# Design review: a minibinder for a ribonuclease P protein

A phenylalanine projecting from a β-strand marked one end of the binding site on the target, the ribonuclease P protein component from the Parcubacteria group. A 92-residue minibinder was varied against this site. All structures were predictions, and every effect on binding was assessed from those models rather than measured.

Target sequence: MLAKKYRLSANKDIQYVLKRGEIYFSPFFNIKILKNNLKNSRFCIVISTNISKKAVIRNRAKRQIRAIISKNITKISQNYDFIILTKPAVTVTAFKDLEKTFEFLLRKAGIWQ

Starting binder: MSKEIFKKELGEELKEVFKKAKEESKHLDVIDSFEKEVFSELDEAYEDYQKLEVGDADDVSDEFQMKIFITFYVLEVGEILSLKLKEAEENQ

Predicted complex (target, then binder):
Amino acid sequence: MLAKKYRLSANKDIQYVLKRGEIYFSPFFNIKILKNNLKNSRFCIVISTNISKKAVIRNRAKRQIRAIISKNITKISQNYDFIILTKPAVTVTAFKDLEKTFEFLLRKAGIWQ
Amino acid sequence: MSKEIFKKELGEELKEVFKKAKEESKHLDVIDSFEKEVFSELDEAYEDYQKLEVGDADDVSDEFQMKIFITFYVLEVGEILSLKLKEAEENQ
């Protein structure tokens, strides 16, 4: 699971990223990214209930995204806040394809090493 | 949050996207066609919205959840419109 220091959780911080962050689009999730003034990056994963009414499926999608971040944390630049909005296709897409797409978006943002 | 409030808030943000596009592009037929399509889909957007689970955030109001969803939705509409206008410009 993702350590507490990597969690973007304060409403004012989320609102700031929502307002000022740069948006990156994909079929599985859209990501807003904003440079922060901290020593580490922080992530907020947003799940719409329309991806599935079943909590088990929503929780699995959440775990997959957390696993992608955790697995690759040393490759991600550490001065950014992220809002990751999941889309329904995430529930039917293999982990490897989700991971490749996540890397692609962060490379476009210039923050993947 | 009620469907009526959601559609009003989303509709207002979308109108600004299309207004700006009409000020900046000569491809008004492309813009008008896509605008009609987008506004015909507001009920479906509401069904997609319903309720968000916002990561580790505490005490996220219904209004804030709606703002998160609408913000991402409007940005994606803007991106799709941008791509349609780029295609239209390249085909001239």
């Amino acid at each position: 699971m993702l350590a507490k220091k990597y969690r973007l959780s304060a409403n004012k911080d989320i609102q700031y990223v929502l307002k000022r962050g740069e948006i990156y689009f994909s079929p599985f999730f859209n990501i807003k990214i904003l440079k922060n003034n901290l020593k580490n990056s922080r992530f907020c994963i947003v799940i719409s209930t329309n991806i599935s009414k079943k909590a088990v499926i929503r929780n699995r999608a959440k775990r997959q995204i957390r696993a992608i971040i955790s697995k690759n944390i040393t490759k991600i630049s550490q001065n950014y806040d992220f809002i990751i909005l999941t889309k329904p296709a995430v529930t039917v897409t293999a982990f490897k394809d989700l991971e490749k797409t996540f890397e692609f978006l962060l490379r476009k943002a210039g923050i993947w090493q | 949050m009620s469907k009526e409030i959601f559609k009003k808030e989303l509709g207002e943000e979308l109108k600004e996207v299309f207004k700006k596009a009409k000020e900046e592009s000569k491809h008004l037929d492309v813009i008008d066609s896509f605008e009609k399509e987008v506004f015909s889909e507001l009920d479906e957007a509401y069904e997609d919205y319903q309720k968000l689970e916002v990561g580790d955030a505490d005490d996220v109001s219904d209004e804030f959840q709606m703002k998160i969803f609408i913000t991402f939705y409007v940005l994606e509409v803007g991106e799709i419109l941008s791509l349609k206008l780029k295609e239209a410009e390249e085909n001239q």

The binder's third helix lay across that phenylalanine, F25, and the target's L18 and I23. A short binder strand and its flanking residues paired with the target's backbone from I45 to T49, and the following loop reached the target's R7. Each candidate was compared with its parent, the best design at that point.

## The paired strand and the third helix

The first candidate, E53->A/K67->T, was predicted to be a far looser binder than the parent. On the binder's strand, E53 had formed salt bridges with the target's R58 and K62, while K67 on the helix only grazed the target's L18. The mutant could not be placed reliably on the target. Loss of the acid was the likelier cause, though neither mutation was isolated.

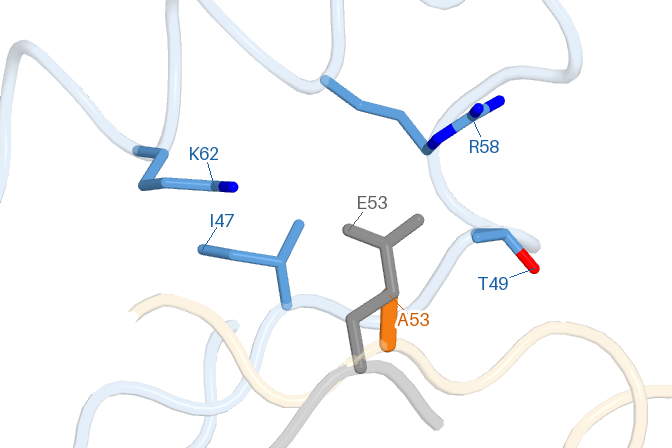
E53->A is shown with the old side chain gray, the new one orange and the target's I47, T49, R58 and K62 blue. These views use one predicted model apiece and draw its polar contacts as dashes; some don't hold up in repeat predictions, and the text doesn't count them.

With E53->R/E79->A introduced, predicted affinity fell. R53 kept the backbone hydrogen bond to the target's I47 but brought a positive charge close to its R58, and A79 on the helix still touched its F25. Repulsion in place of salt bridges plausibly contributed.

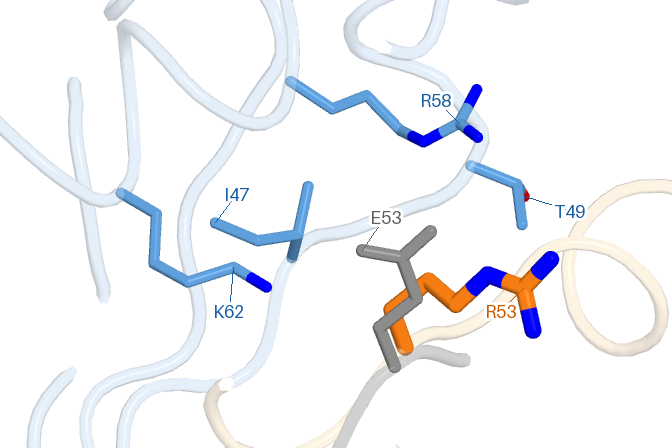
E53->R is shown beside the target's I47, T49, R58 and K62.

After E76->D, the modelled binder held the target far more loosely than the parent did. This helix position kept its hydrogen bond to the target's N30 but lost the salt bridge to K87 and the contact with F25. Aspartate carries the same charge on a shorter side chain, so reach appeared to matter.

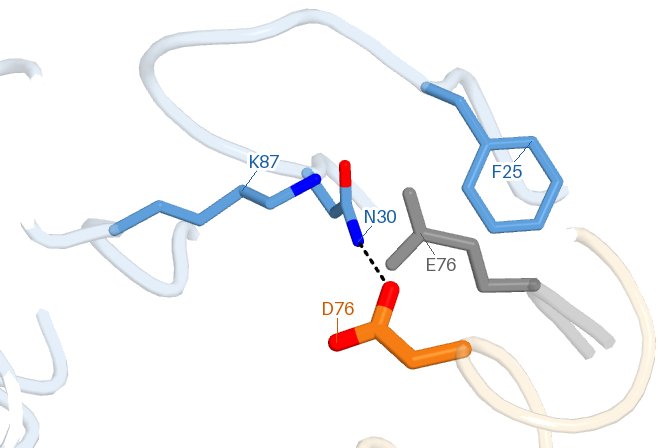
E76->D is shown with the target's F25, N30 and K87.

Introducing L52->I/E79->Q brought a decline in predicted binding. On the strand, I52 still lay against the target's V46 and S48, and Q79 stayed on its F25, so these contacts did not explain the result. Elsewhere, the binder's D48 lost backbone hydrogen bonds to the target's S48 and N50.

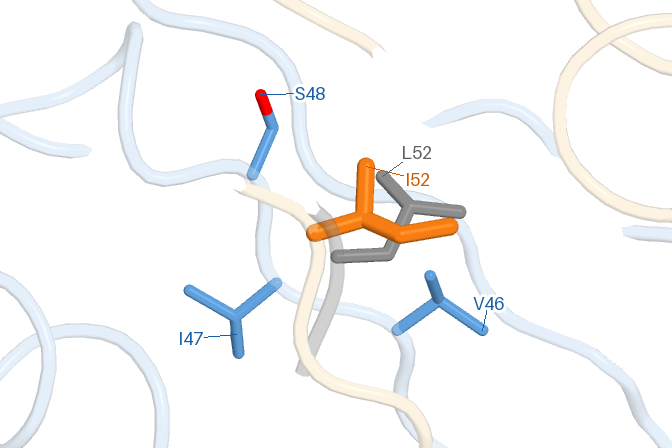
L52->I is shown against the target's V46, I47 and S48.

Upon F72->Y, the complex was predicted to form far less readily. From the middle of the helix, F72 had nestled among the target's L18, I23, N30, K32, I83 and L85. The tyrosine variant had no dependable binding mode, suggesting that this largely nonpolar pocket lacked room or a partner for a hydroxyl. The starting design remained the parent.

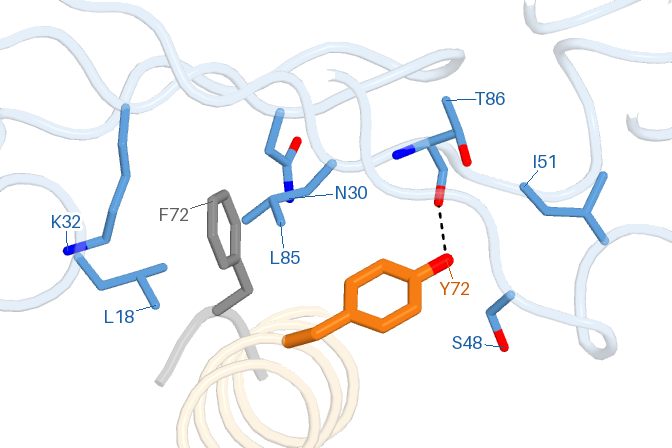
F72->Y is shown amid target residues including L18, N30, K32 and L85.

## The loop beyond the strand

With G55->V, affinity was expected to increase greatly. At the start of the loop, glycine had offered only a backbone hydrogen bond to the target's I45. Valine kept it and added side-chain contact with I45 and K62, probably covering nonpolar surface that glycine had left open. The binder's D58 also gained a backbone hydrogen bond to the target's S9. This candidate became the parent.

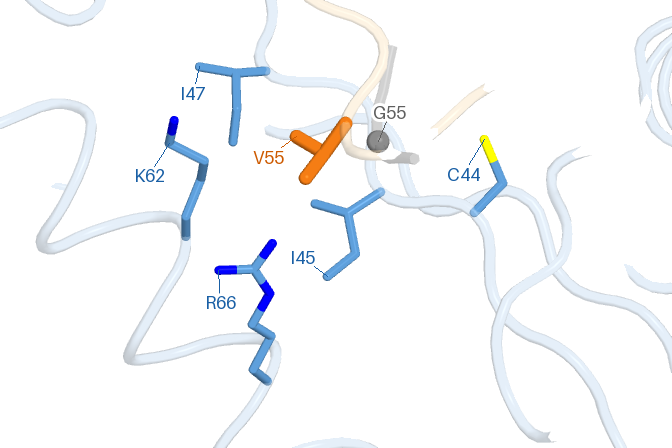
G55->V is shown with the target's C44, I45, I47, K62 and R66.

The next candidate, D56->F, was modelled as a looser binder than the parent. The loop aspartate had formed salt bridges with the target's R7 and R66. Phenylalanine lay against these arginines and the target's L2 and I45, but the broader contact apparently did not repay the lost charge pairing and the contacts lost elsewhere.

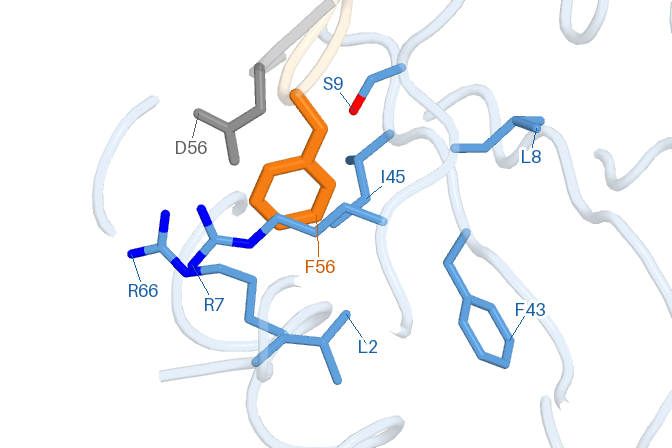
D56->F is shown among target residues including L2, R7, S9, I45 and R66.

## Along the helix face and the strand edge

With E79->H introduced, predicted affinity held steady. Histidine rested on the target's F25 as glutamate had, suggesting that this contact did not need a negative charge. The mutation was not kept.

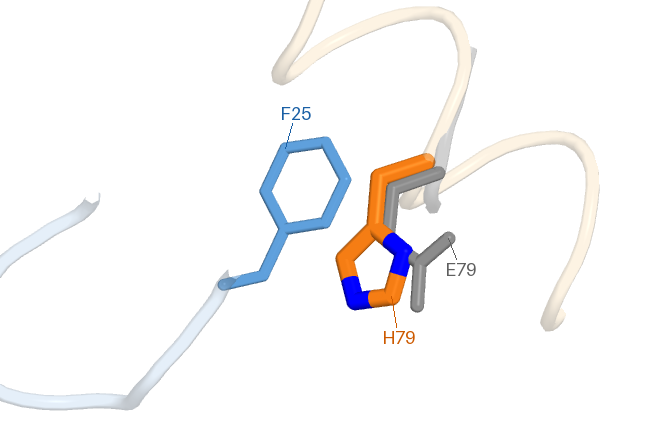
E79->H is shown next to the target's F25.

After E53->Q/F72->I, the binder was predicted to grip the target far more loosely. Q53 retained its backbone pairing but had no salt bridges. I72 reached only the target's V46 and L85, abandoning most of the pocket, and the binder's L75 came away from the target's I23 and F25. Either mutation could have accounted for much of the loss.

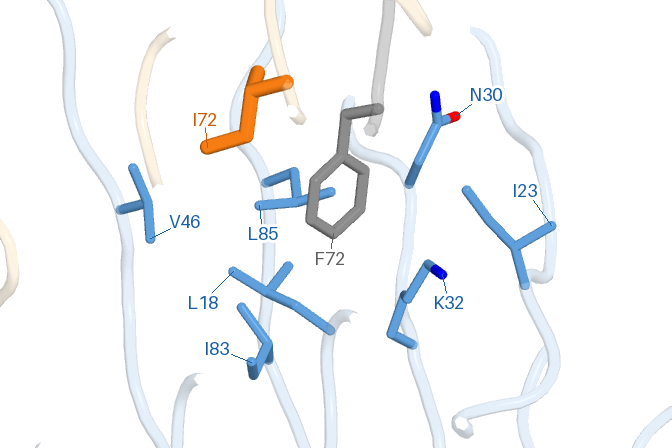
F72->I is shown with the target's L18, I23, N30, K32, V46, I83 and L85.

Introducing V54->R produced a decline in computed binding. The strand valine had sat against the target's V46, whereas arginine only brushed I45 and V46, and the binder's D58 lost its hold on the target's S9. A compact, β-branched residue probably suited this strand better than a long, charged one.

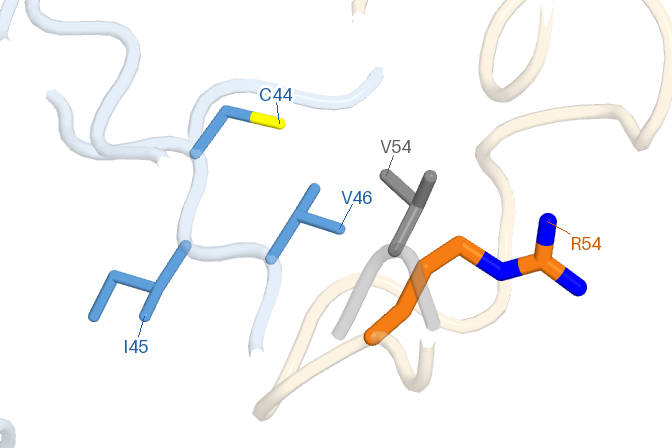
V54->R is shown alongside the target's C44, I45 and V46.

Upon L75->Q, the modelled complex formed less readily. Glutamine on the helix touched the target's I23 and F25 just as leucine had, so the contacts alone gave no explanation. In this parent, a polar amide may have been a poorer match for those nonpolar side chains.

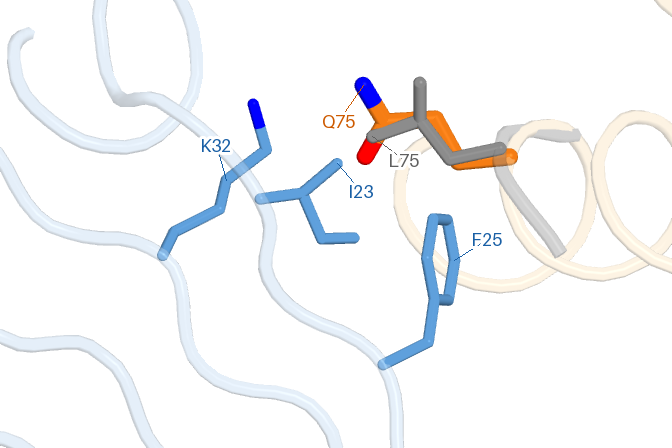
L75->Q is shown with the target's I23, F25 and K32.

With L52->I/T71->W, affinity was expected to decrease sharply. I52 touched the target's V46 and S48, and W71 added the target's Q15 to its contact with L18. However, the binder's F72 lost the target's K32, and its L75 lost the target's F25. The bulky indole may have displaced the helix, although L52->I had appeared in another unfavorable pair and could have shared the blame.

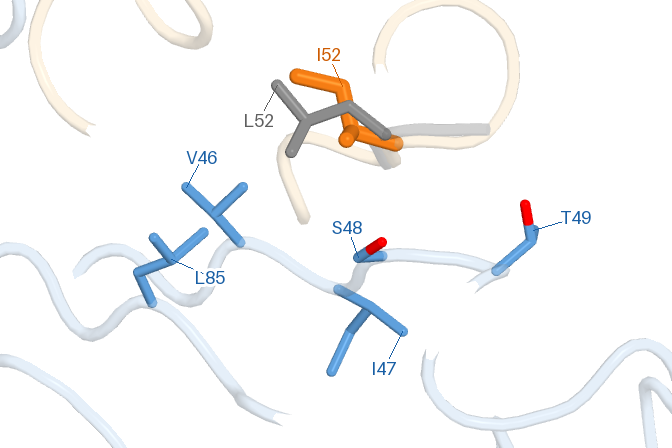
L52->I is shown near the target's V46, I47, S48, T49 and L85.

## The flanks of the strand and loop

The candidate K51->N was predicted to be about as tight a binder as the parent. At the end of the second helix, lysine had leaned on the target's T49, while asparagine only skimmed its I47, T49 and K53. The lysine contact therefore seemed to contribute little, and the parent stayed unchanged.

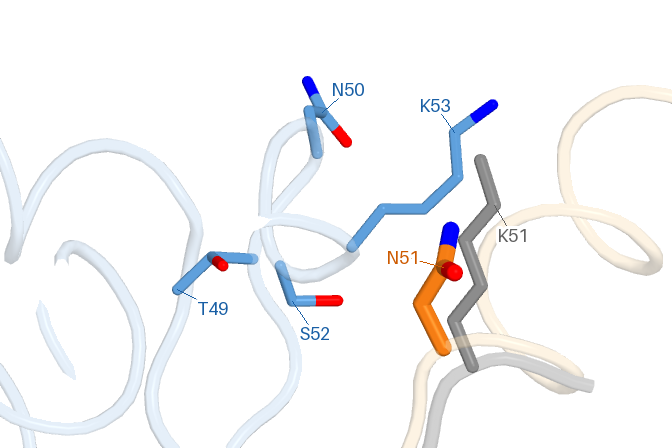
K51->N is shown with the target's T49, N50, S52 and K53.

With K51->G/F64->T introduced, predicted affinity rose. G51 made a backbone hydrogen bond to the target's T49. On the third helix, F64 had rested against the target's N11, I14 and Q15; threonine kept the I14 contact and hydrogen-bonded to N11 and Q15. The binder's S61 also gained hydrogen bonds to the target's N11. A small hydroxyl side chain plausibly suited these amides, but neither mutation could be credited alone. Both were carried forward.

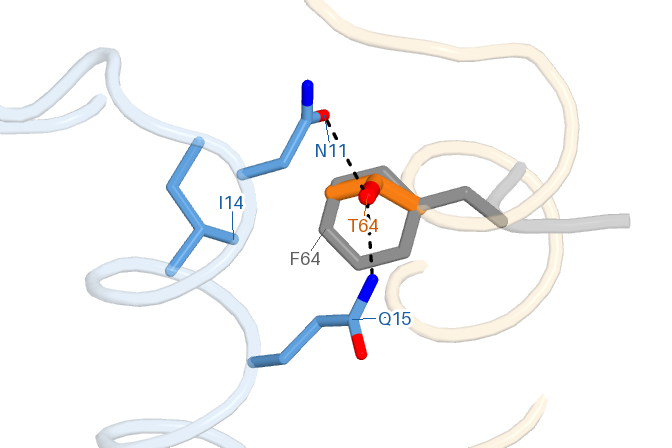
F64->T is shown with the target's N11, I14 and Q15.

## The rim of the interface

After L75->Q/E79->H, the modelled binder held on about as tightly as the parent, and the pair was not kept. H79 stayed on the target's F25, while Q75 touched its I23 and F25 and hydrogen-bonded to its K32. That bond, absent when L75->Q was tried in the earlier parent, may have offset the cost of a polar residue.

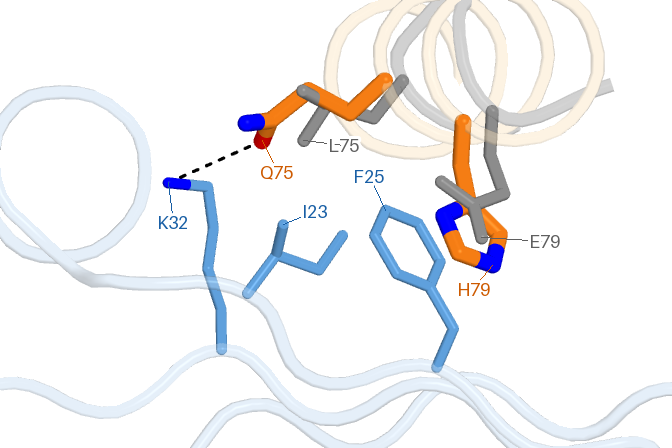
L75->Q/E79->H is shown with the target's I23, F25 and K32.

Introducing L28->P/V60->L gave no real shift in predicted binding. Position 28, in the second helix, made no lasting target contact with either side chain. In the loop, L60 settled against the target's N11 and I14, which valine had scarcely reached. The added contact brought no net gain in this pair, and neither mutation was retained.

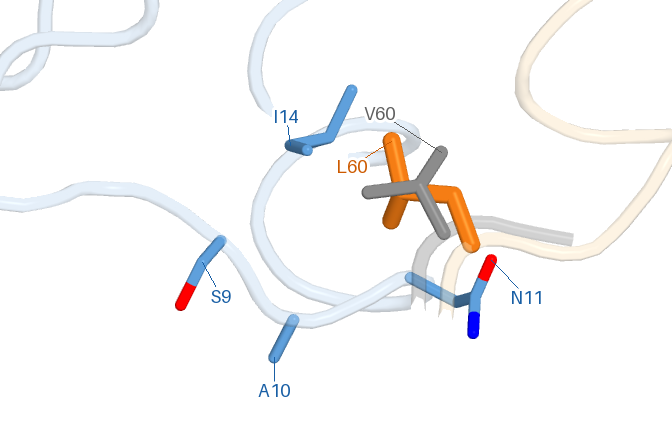
V60->L is shown beside the target's S9, A10, N11 and I14.

With D56->H/V60->L, affinity was expected to stay put. H56 remained against the target's R7 but lost the salt bridge to its R66, while L60 again met its N11 and I14. The effects may have cancelled, or the bridge may have mattered little in this parent. The pair was not adopted.

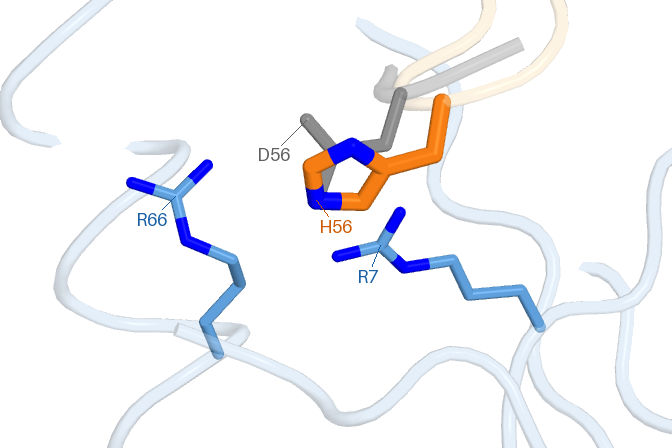
D56->H is shown with the target's R7 and R66.

## The whole interface

The best design overall carried K51->G/G55->V/F64->T. Its interface was modelled with confidence, and it was predicted to bind far better than the start.

Final binder: MSKEIFKKELGEELKEVFKKAKEESKHLDVIDSFEKEVFSELDEAYEDYQGLEVVDADDVSDETQMKIFITFYVLEVGEILSLKLKEAEENQ

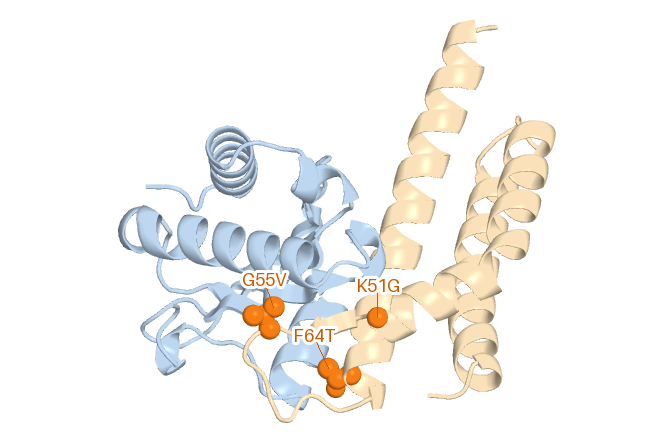
The final complex is shown with the target pale blue, the binder pale orange and the side chains that differ from the start as orange spheres.

The predictions favored a binder that paired a strand with the target's I45 to T49 and laid a helix over the neighboring nonpolar surface. On that helix, they favored phenylalanine at 72 for the pocket around the target's L18, I83 and L85, and glutamate at 76 to reach its K87. Along the strand and loop, they favored an acid at 53 facing the target's K62, compact nonpolar residues at 52 and 54, and especially valine at 55 against the target's I45. Aspartate at 56 and leucine at 75 were the safer choices, though each was replaceable within a paired change. Glycine at 51 and threonine at 64 were favored together, and position 79 accepted histidine.

The predictions argued against tyrosine at 72, a shorter acid at 76, arginine at 54 and phenylalanine at 56. On the less certain evidence of paired mutations, they also argued against removing the acid at 53, placing isoleucine at 52 or 72, and putting tryptophan at 71.